The target is a cupin domain-containing protein.

Target sequence: MTGYFGPIAKQTEKNKFFRQVLYTGKYAQLVVMCLQGGEEIGNEVHEKVDQFFRIEKGKAKFILNGKEEHLVKAEEAAIVPAGTYHNIINASKKEKLLLYTLYTPPNHPDGTVHKNKAEAEEAEKHEHAPKSGWAKIFG

Starting nanobody binder, numbered sequentially along the chain: DVQLVESGGGLVQPGGSLRLSCAASESISNFLIMAWYRQGPGEQRELVAVIHRDGDAGYADSVKGRFTISRDNAKNMVYLLMSNLRPEDTAVYYCNRLGIDPWGQGTQVTVSS

Predicted starting complex, target first:
Amino acid sequence: MTGYFGPIAKQTEKNKFFRQVLYTGKYAQLVVMCLQGGEEIGNEVHEKVDQFFRIEKGKAKFILNGKEEHLVKAEEAAIVPAGTYHNIINASKKEKLLLYTLYTPPNHPDGTVHKNKAEAEEAEKHEHAPKSGWAKIFG
Amino acid sequence: DVQLVESGGGLVQPGGSLRLSCAASESISNFLIMAWYRQGPGEQRELVAVIHRDGDAGYADSVKGRFTISRDNAKNMVYLLMSNLRPEDTAVYYCNRLGIDPWGQGTQVTVSS
């Protein structure tokens, strides 16, 4: 079928996987995520991807460029622009964080599922530092 | 929580050198970025150096050419080699996972004639 049309809130709330790609288009990729209490996505940067986040349940702490913090709660959103080092941390030690995110353009292979954080880390272990360097983190 | 213990600070004359160490309580090999920050009297904590797991490093303009960050993933250690120190480098230095709680106690570096 063309595109994605679905119950994104329900799909996000029912998702048990750390990361699951739901749709990959040419310029957008829709992904649902579940972080256990205290889990984090991990520091990273996308040189050419803006990333939208919508929190469906729980609270997320965003740390940008190692210094700027934002608390994003259920029904709130965030946009992390390209070139920004970021980490997203479940702010609760005991409740799950359930969110969906849109990569513009796509970031993961289509059909990617990481059942847990360990699988996500394994998939990322060969990543290299960005070619654009570190200017934004110090700016 | 990962505990980070900084050491190696001290009193040094301008132009001198120090090597700071950061010992982690668990493996750092999965931590993509490790960093050194510093905080001078009455100042906000500022990022000084970063190092990617692959060894690529970046520095604040104020310390480029004088400071070198390194990491030894096998020993769970991060280092900051500081040379040609200036009075402006006087600060408490912290190692961290790029802004993630908890922070260590830091190690004091004082550059004074």

All structures and outcomes here are computed rather than measured, so real binding may differ.

## Design 1: Gly58 and Gly99

The starting binder is our reference until a design improves on it. We swap its glycine 58 to alanine and glycine 99 to threonine. Gly58, in CDR2, grazes target Trp134 and Phe138; Gly99, in CDR3, grazes target Ile63, Gly66 and Glu69.

Together, the swaps greatly weaken predicted binding. No reliable pose emerges, perhaps because these sites need glycine's small size or flexibility.

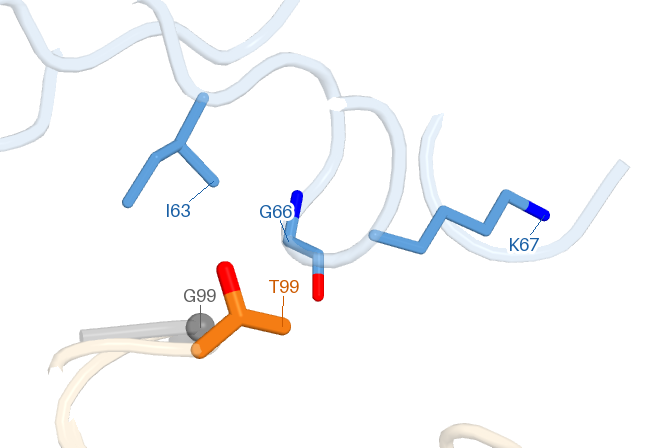
Glycine 99 to threonine on the reference pose, with the old residue gray, the new orange, and target Ile63, Gly66 and Lys67 blue. Dashes in these pictures mark polar contacts in a single prediction; the discussion ignores those that don't recur across predictions.

## Design 2: Gly99

Glycine 99 to leucine changes only the site beside target Ile63, Gly66 and Glu69. The binder bearing it is predicted to stick worse than the reference.

Leucine rests against those residues and target Lys67, but binder Leu98 loses its packing on target Ile137. The added bulk may unsettle its neighbour.

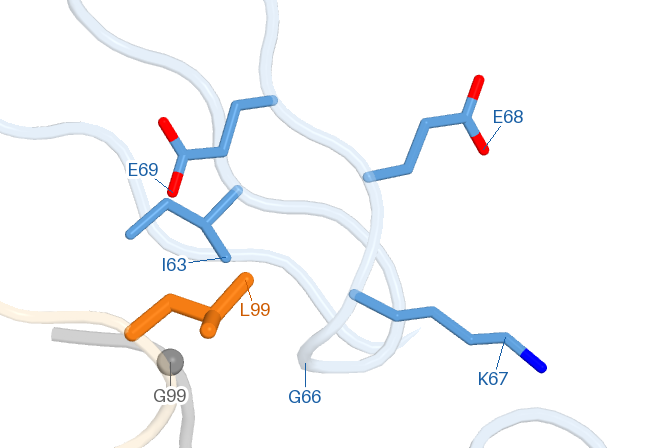
Glycine 99 to leucine, with target Ile63, Gly66, Lys67 and Glu69.

## Design 3: Asp54 and Arg97

The swaps are aspartate 54 to methionine in CDR2 and arginine 97 to tyrosine in CDR3. Asp54 hydrogen-bonds to target His128 and the Ala129 backbone. Arg97 forms a salt bridge with target Glu40, and its backbone bonds to target Asn43.

Probably, the pair leaves the binder holding far less tightly. Its placement becomes uncertain; losing the charge that pairs with target Glu40 is one plausible cause.

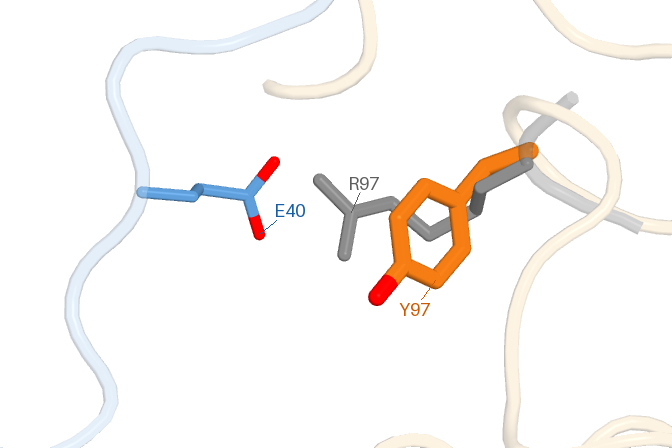
Arginine 97 to tyrosine on the reference pose, beside target Glu40.

## Design 4: Tyr59 and Leu98

Tyrosine 59 to aspartate accompanies leucine 98 to asparagine. Tyr59, in CDR2, brushes target Phe138, while Leu98, in CDR3, packs against target Asn43, Gly66 and Ile137.

The prediction is a large regression from the reference, with no dependable pose. Polar replacements may be poor partners for target Ile137 and Phe138, both hydrophobic.

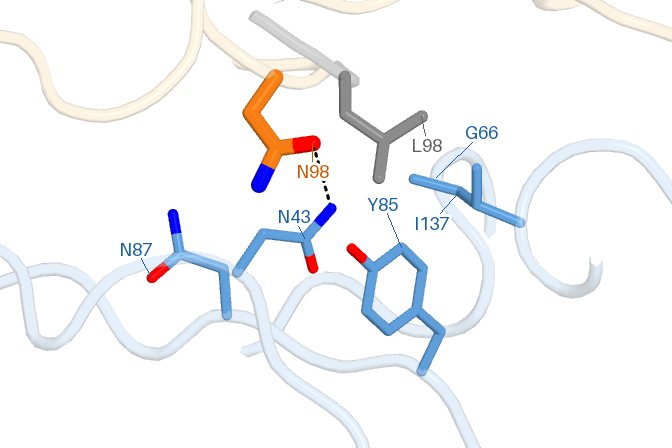
Leucine 98 to asparagine, with target Asn43, Gly66 and Ile137.

## Design 5: Tyr59 and Leu98 again

The same sites, facing target Phe138 and Ile137, now take tyrosine 59 to glutamate and leucine 98 to valine. Introducing them is expected to lower binding sharply.

The pose is unresolved. Valine stays hydrophobic but may be too short, or the acid at binder position 59 may be responsible.

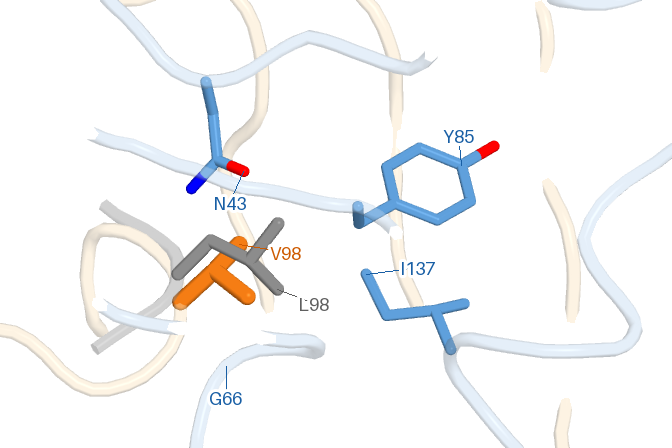
Leucine 98 to valine, with target Asn43, Gly66, Tyr85 and Ile137.

## Design 6: Ile33 and Gly99

We swap isoleucine 33 to leucine and glycine 99 to proline. Ile33, in CDR1, lies against target Tyr85 and Trp134; Gly99 skims the patch around target Ile63.

In summary, this is a large predicted setback, without a trustworthy pose. Proline may distort CDR3, though its effect cannot be separated from leucine's.

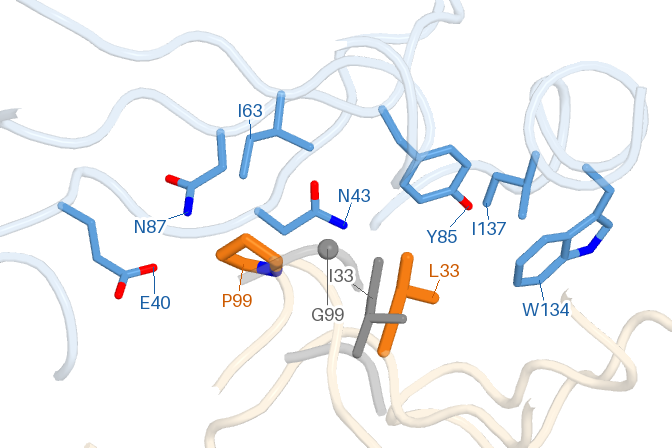
Isoleucine 33 to leucine and glycine 99 to proline, with target Ile63, Tyr85 and Trp134.

## Design 7: His52 and Asp56

CDR2 receives histidine 52 to phenylalanine and aspartate 56 to valine. His52 contacts target His128, Ala129 and Trp134, while Asp56 touches target Ala129 and hydrogen-bonds to Trp134.

These swaps greatly weaken modelled binding and leave the pose uncertain. Neither new side chain can hydrogen-bond, which may matter beside this partly polar target loop.

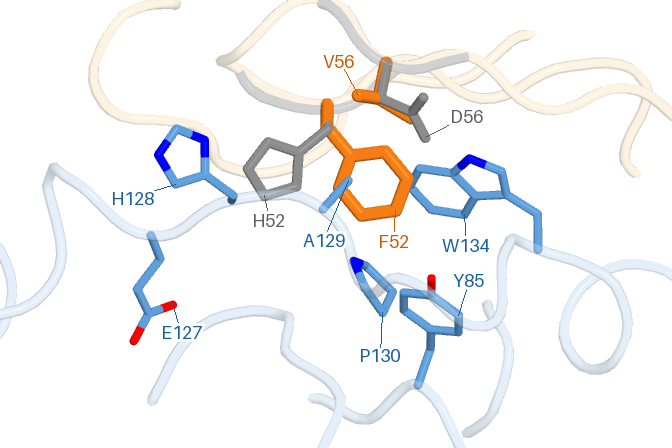
Histidine 52 to phenylalanine and aspartate 56 to valine on the reference pose, with target His128, Ala129 and Trp134.

## Design 8: Arg97 and Leu98

Arginine 97 to lysine and leucine 98 to tyrosine change the partners of target Glu40 and Ile137, respectively. The binder bearing both is predicted to stick far worse than the reference.

No convincing pose appears. Lysine keeps the charge, so arginine's reach and shape may matter, or tyrosine may crowd the leucine site.

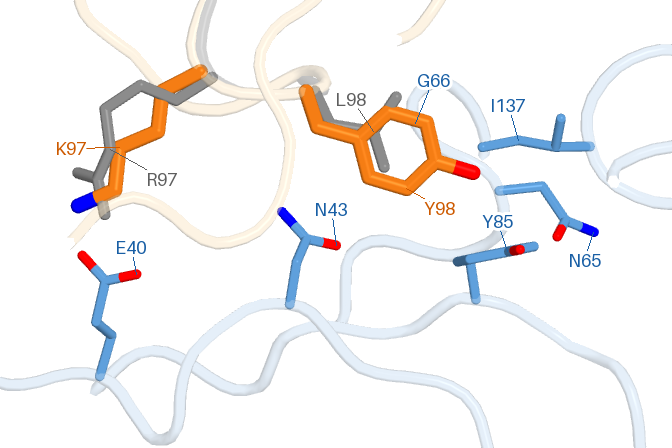
Arginine 97 to lysine and leucine 98 to tyrosine on the reference pose, with target Glu40, Asn43 and Ile137.

## Design 9: Gly58 and Tyr59

Glycine 58 to threonine and tyrosine 59 to histidine alter neighbours that lightly touch target Phe138. The binder is expected to hold much less tightly.

It cannot be placed reliably. Branched threonine may strain a backbone suited to glycine, although histidine could also contribute.

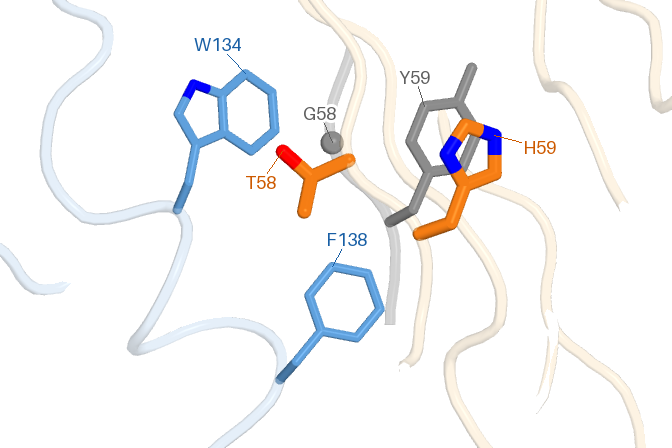
Glycine 58 to threonine and tyrosine 59 to histidine, with target Trp134 and Phe138.

## Design 10: Arg53 and Gly58

We pair arginine 53 to glutamine with glycine 58 to serine. Arg53, in CDR2, hydrogen-bonds to the backbone of target Glu124 and Lys125; Gly58 grazes target Trp134 and Phe138.

Against the reference, this is a steep computed regression, with no settled pose. Glutamine may lack arginine's reach, or even serine may be unwelcome in glycine's place.

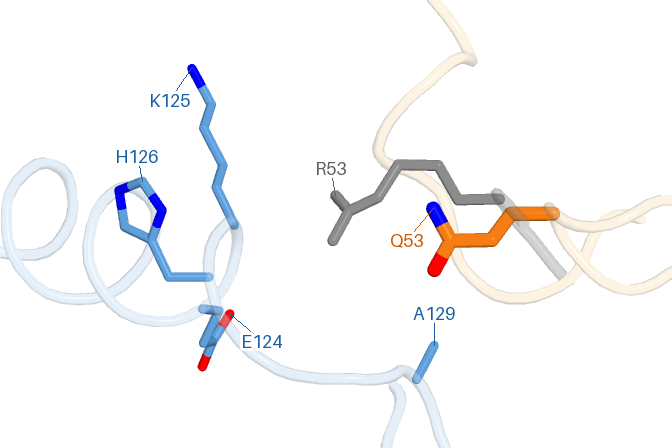
Arginine 53 to glutamine, with target Glu124, Lys125 and His126.

## Design 11: Ala57 and Ile100

The swaps are alanine 57 to serine in CDR2 and isoleucine 100 to valine in CDR3. The Ala57 backbone hydrogen-bonds to target Trp134, and Ile100 rests on target Ile89. Introducing both is predicted to raise binding, so this design becomes the reference.

Valine keeps its hydrophobic partner, serine only brushes target Trp134, and binder Asp101 approaches the like-charged target Glu69. These contacts do not explain the gain.

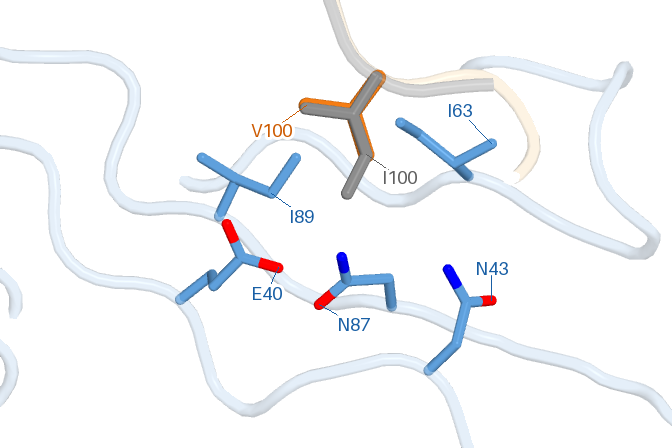
Isoleucine 100 to valine, with target Ile63, Asn87 and Ile89.

## Design 12: Gly58

Glycine 58 to tyrosine adds a ring where there is only faint contact with target Trp134 and Phe138. Overall, it is a predicted setback.

Tyrosine packs against both and target Lys131, and hydrogen-bonds to Trp134. Extra contacts need not help: every design replacing this glycine fares worse, suggesting that its backbone freedom matters.

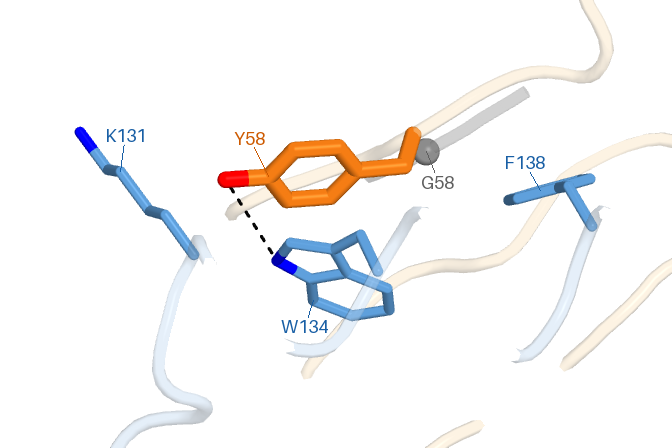
Glycine 58 to tyrosine, with target Lys131, Trp134 and Phe138.

## Design 13: Leu32 and Arg97

Leucine 32 to phenylalanine joins arginine 97 to glutamine. Leu32, in CDR1, just reaches target Asn43, while Arg97 pairs with target Glu40. The swaps greatly weaken predicted binding.

Phe32 only skims target Asn43 and Glu124, and Gln97 loses the salt bridge and backbone hydrogen bond. A new bridge from binder Asp54 to target Lys131 apparently cannot compensate.

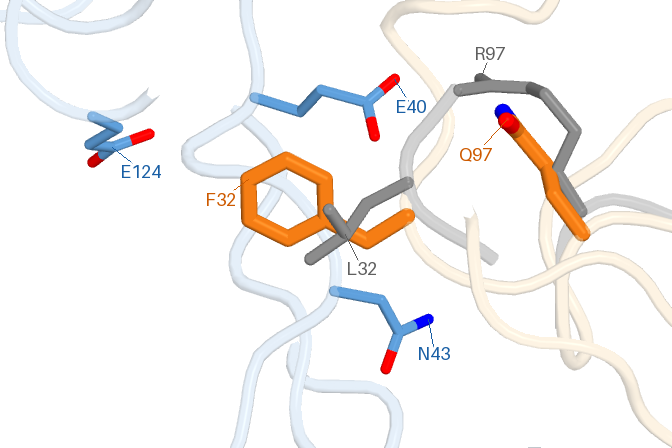
Leucine 32 to phenylalanine and arginine 97 to glutamine, with target Glu40, Asn43 and Glu124.

## Design 14: Gly58 and Leu98

We swap glycine 58 to isoleucine, beside target Trp134 and Phe138, and leucine 98 to lysine, against target Ile137. This binder is predicted to stick far worse than the reference.

No credible pose remains. Burying a charge and restricting the glycine backbone could both be costly.

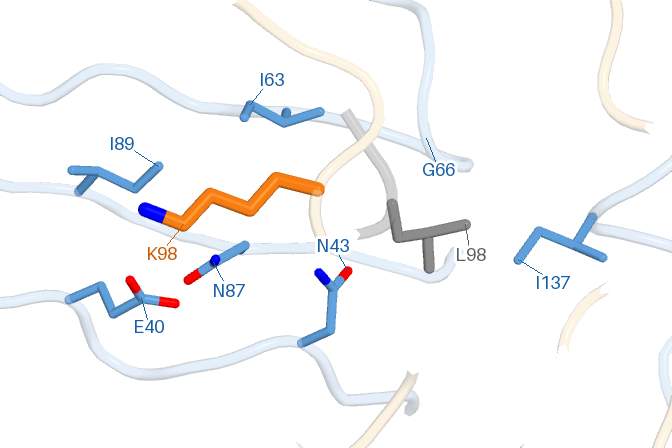
Leucine 98 to lysine on the reference pose, with target Asn43, Gly66 and Ile137.

## Design 15: Leu32

Leucine 32 to asparagine replaces a side chain that scarcely meets target Asn43. The binder is expected to hold more tightly, and becomes the reference.

Asn32 hydrogen-bonds to the backbone of target Asn43. A small amide probably suits this polar spot better than a hydrophobic group.

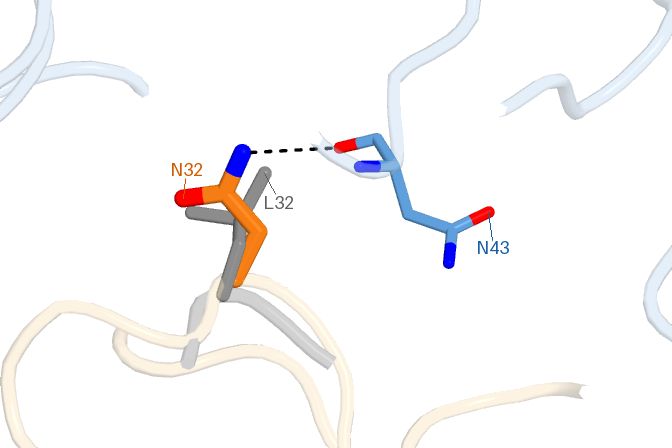
Leucine 32 to asparagine, with target Asn43.

## Design 16: His52 and Gly99

Histidine 52 to leucine comes with glycine 99 to asparagine. His52 lies against target His128, Ala129 and Trp134; Gly99 grazes target Ile63, Gly66 and Glu69. The computed result is a regression from the reference.

Asn99 hydrogen-bonds to target Glu69 and the Gly66 backbone, but Leu52 loses target His128. Binder Tyr37 also loses its bond to target Gly66, and binder Ile33 its packing on target Tyr85. The new bonds seem to come at the expense of established contacts.

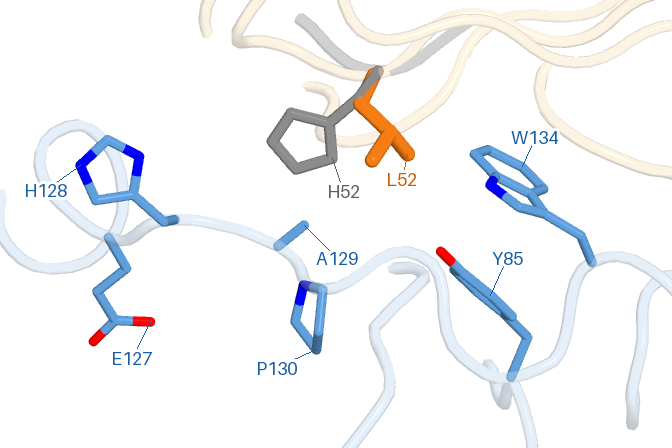
Histidine 52 to leucine, with target His128, Ala129 and Trp134.

## Design 17: Ile33 and Asp54

We swap isoleucine 33 to phenylalanine and aspartate 54 to histidine. Ile33 contacts target Tyr85 and Trp134; Asp54 bonds to target His128 and Ala129. Introducing both is predicted to raise binding, and they are kept.

Phe33 extends its packing to target Asn43 and Pro130. His54 rests on target His126 and hydrogen-bonds to the backbone of target Lys125 and Glu127. Together these gains apparently outweigh the losses: binder His52 and Asp56 give up contacts with target Trp134, and binder Arg97 its bond to target Asn43.

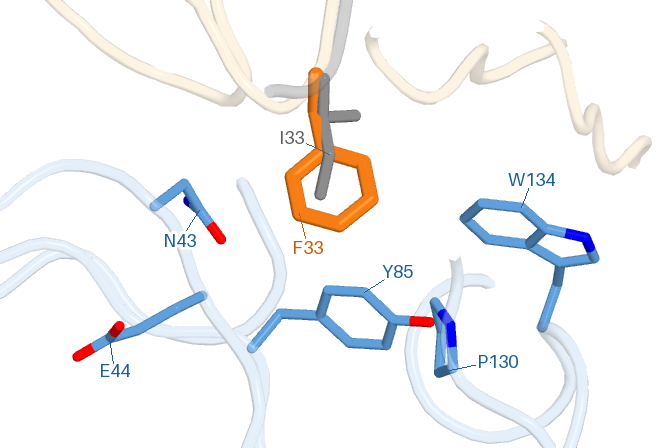
Isoleucine 33 to phenylalanine, with target Asn43, Tyr85, Pro130 and Trp134.

## What the target wants

Design 17 is the best overall, predicted to bind far better than the start, with a confidently modelled interface. It carries Asn32, Phe33, His54, Ser57 and Val100.

Final sequence: DVQLVESGGGLVQPGGSLRLSCAASESISNFNFMAWYRQGPGEQRELVAVIHRHGDSGYADSVKGRFTISRDNAKNMVYLLMSNLRPEDTAVYYCNRLGVDPWGQGTQVTVSS

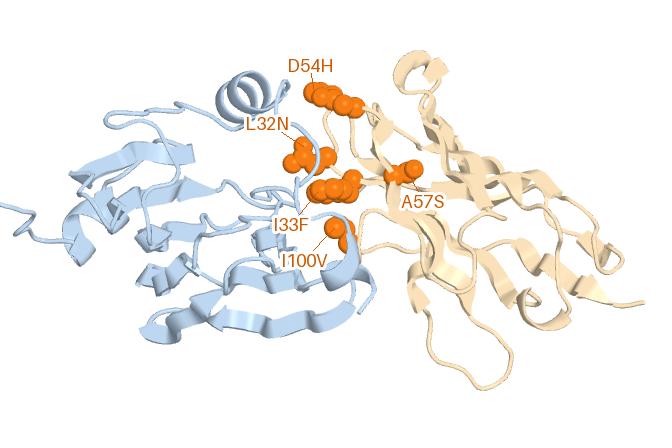
The final complex, with the target pale blue, the binder pale orange and side chains changed from the start as orange spheres.

The predictions favor hydrophobic cover for target Trp134, Ile137 and Phe138, supplied by binder Phe33, Leu47, Val50, Ala60 and Leu98, with binder Val100 against target Ile89. Around this core, binder Arg97, Asp101 and Asp1 pair with the opposite charges of target Glu40, Lys61 and Lys93. Binder Asn32, Tyr37 and His54 offer hydrogen bonds to the target backbone. Of the retained swaps, only Asn32 shows its benefit alone.

The predictions also favor keeping binder Gly58 and Gly99, even when larger residues add contacts. With less certainty, since the evidence comes from paired swaps, they argue against replacing binder His52, Arg97 or Leu98, or placing an acid at position 59.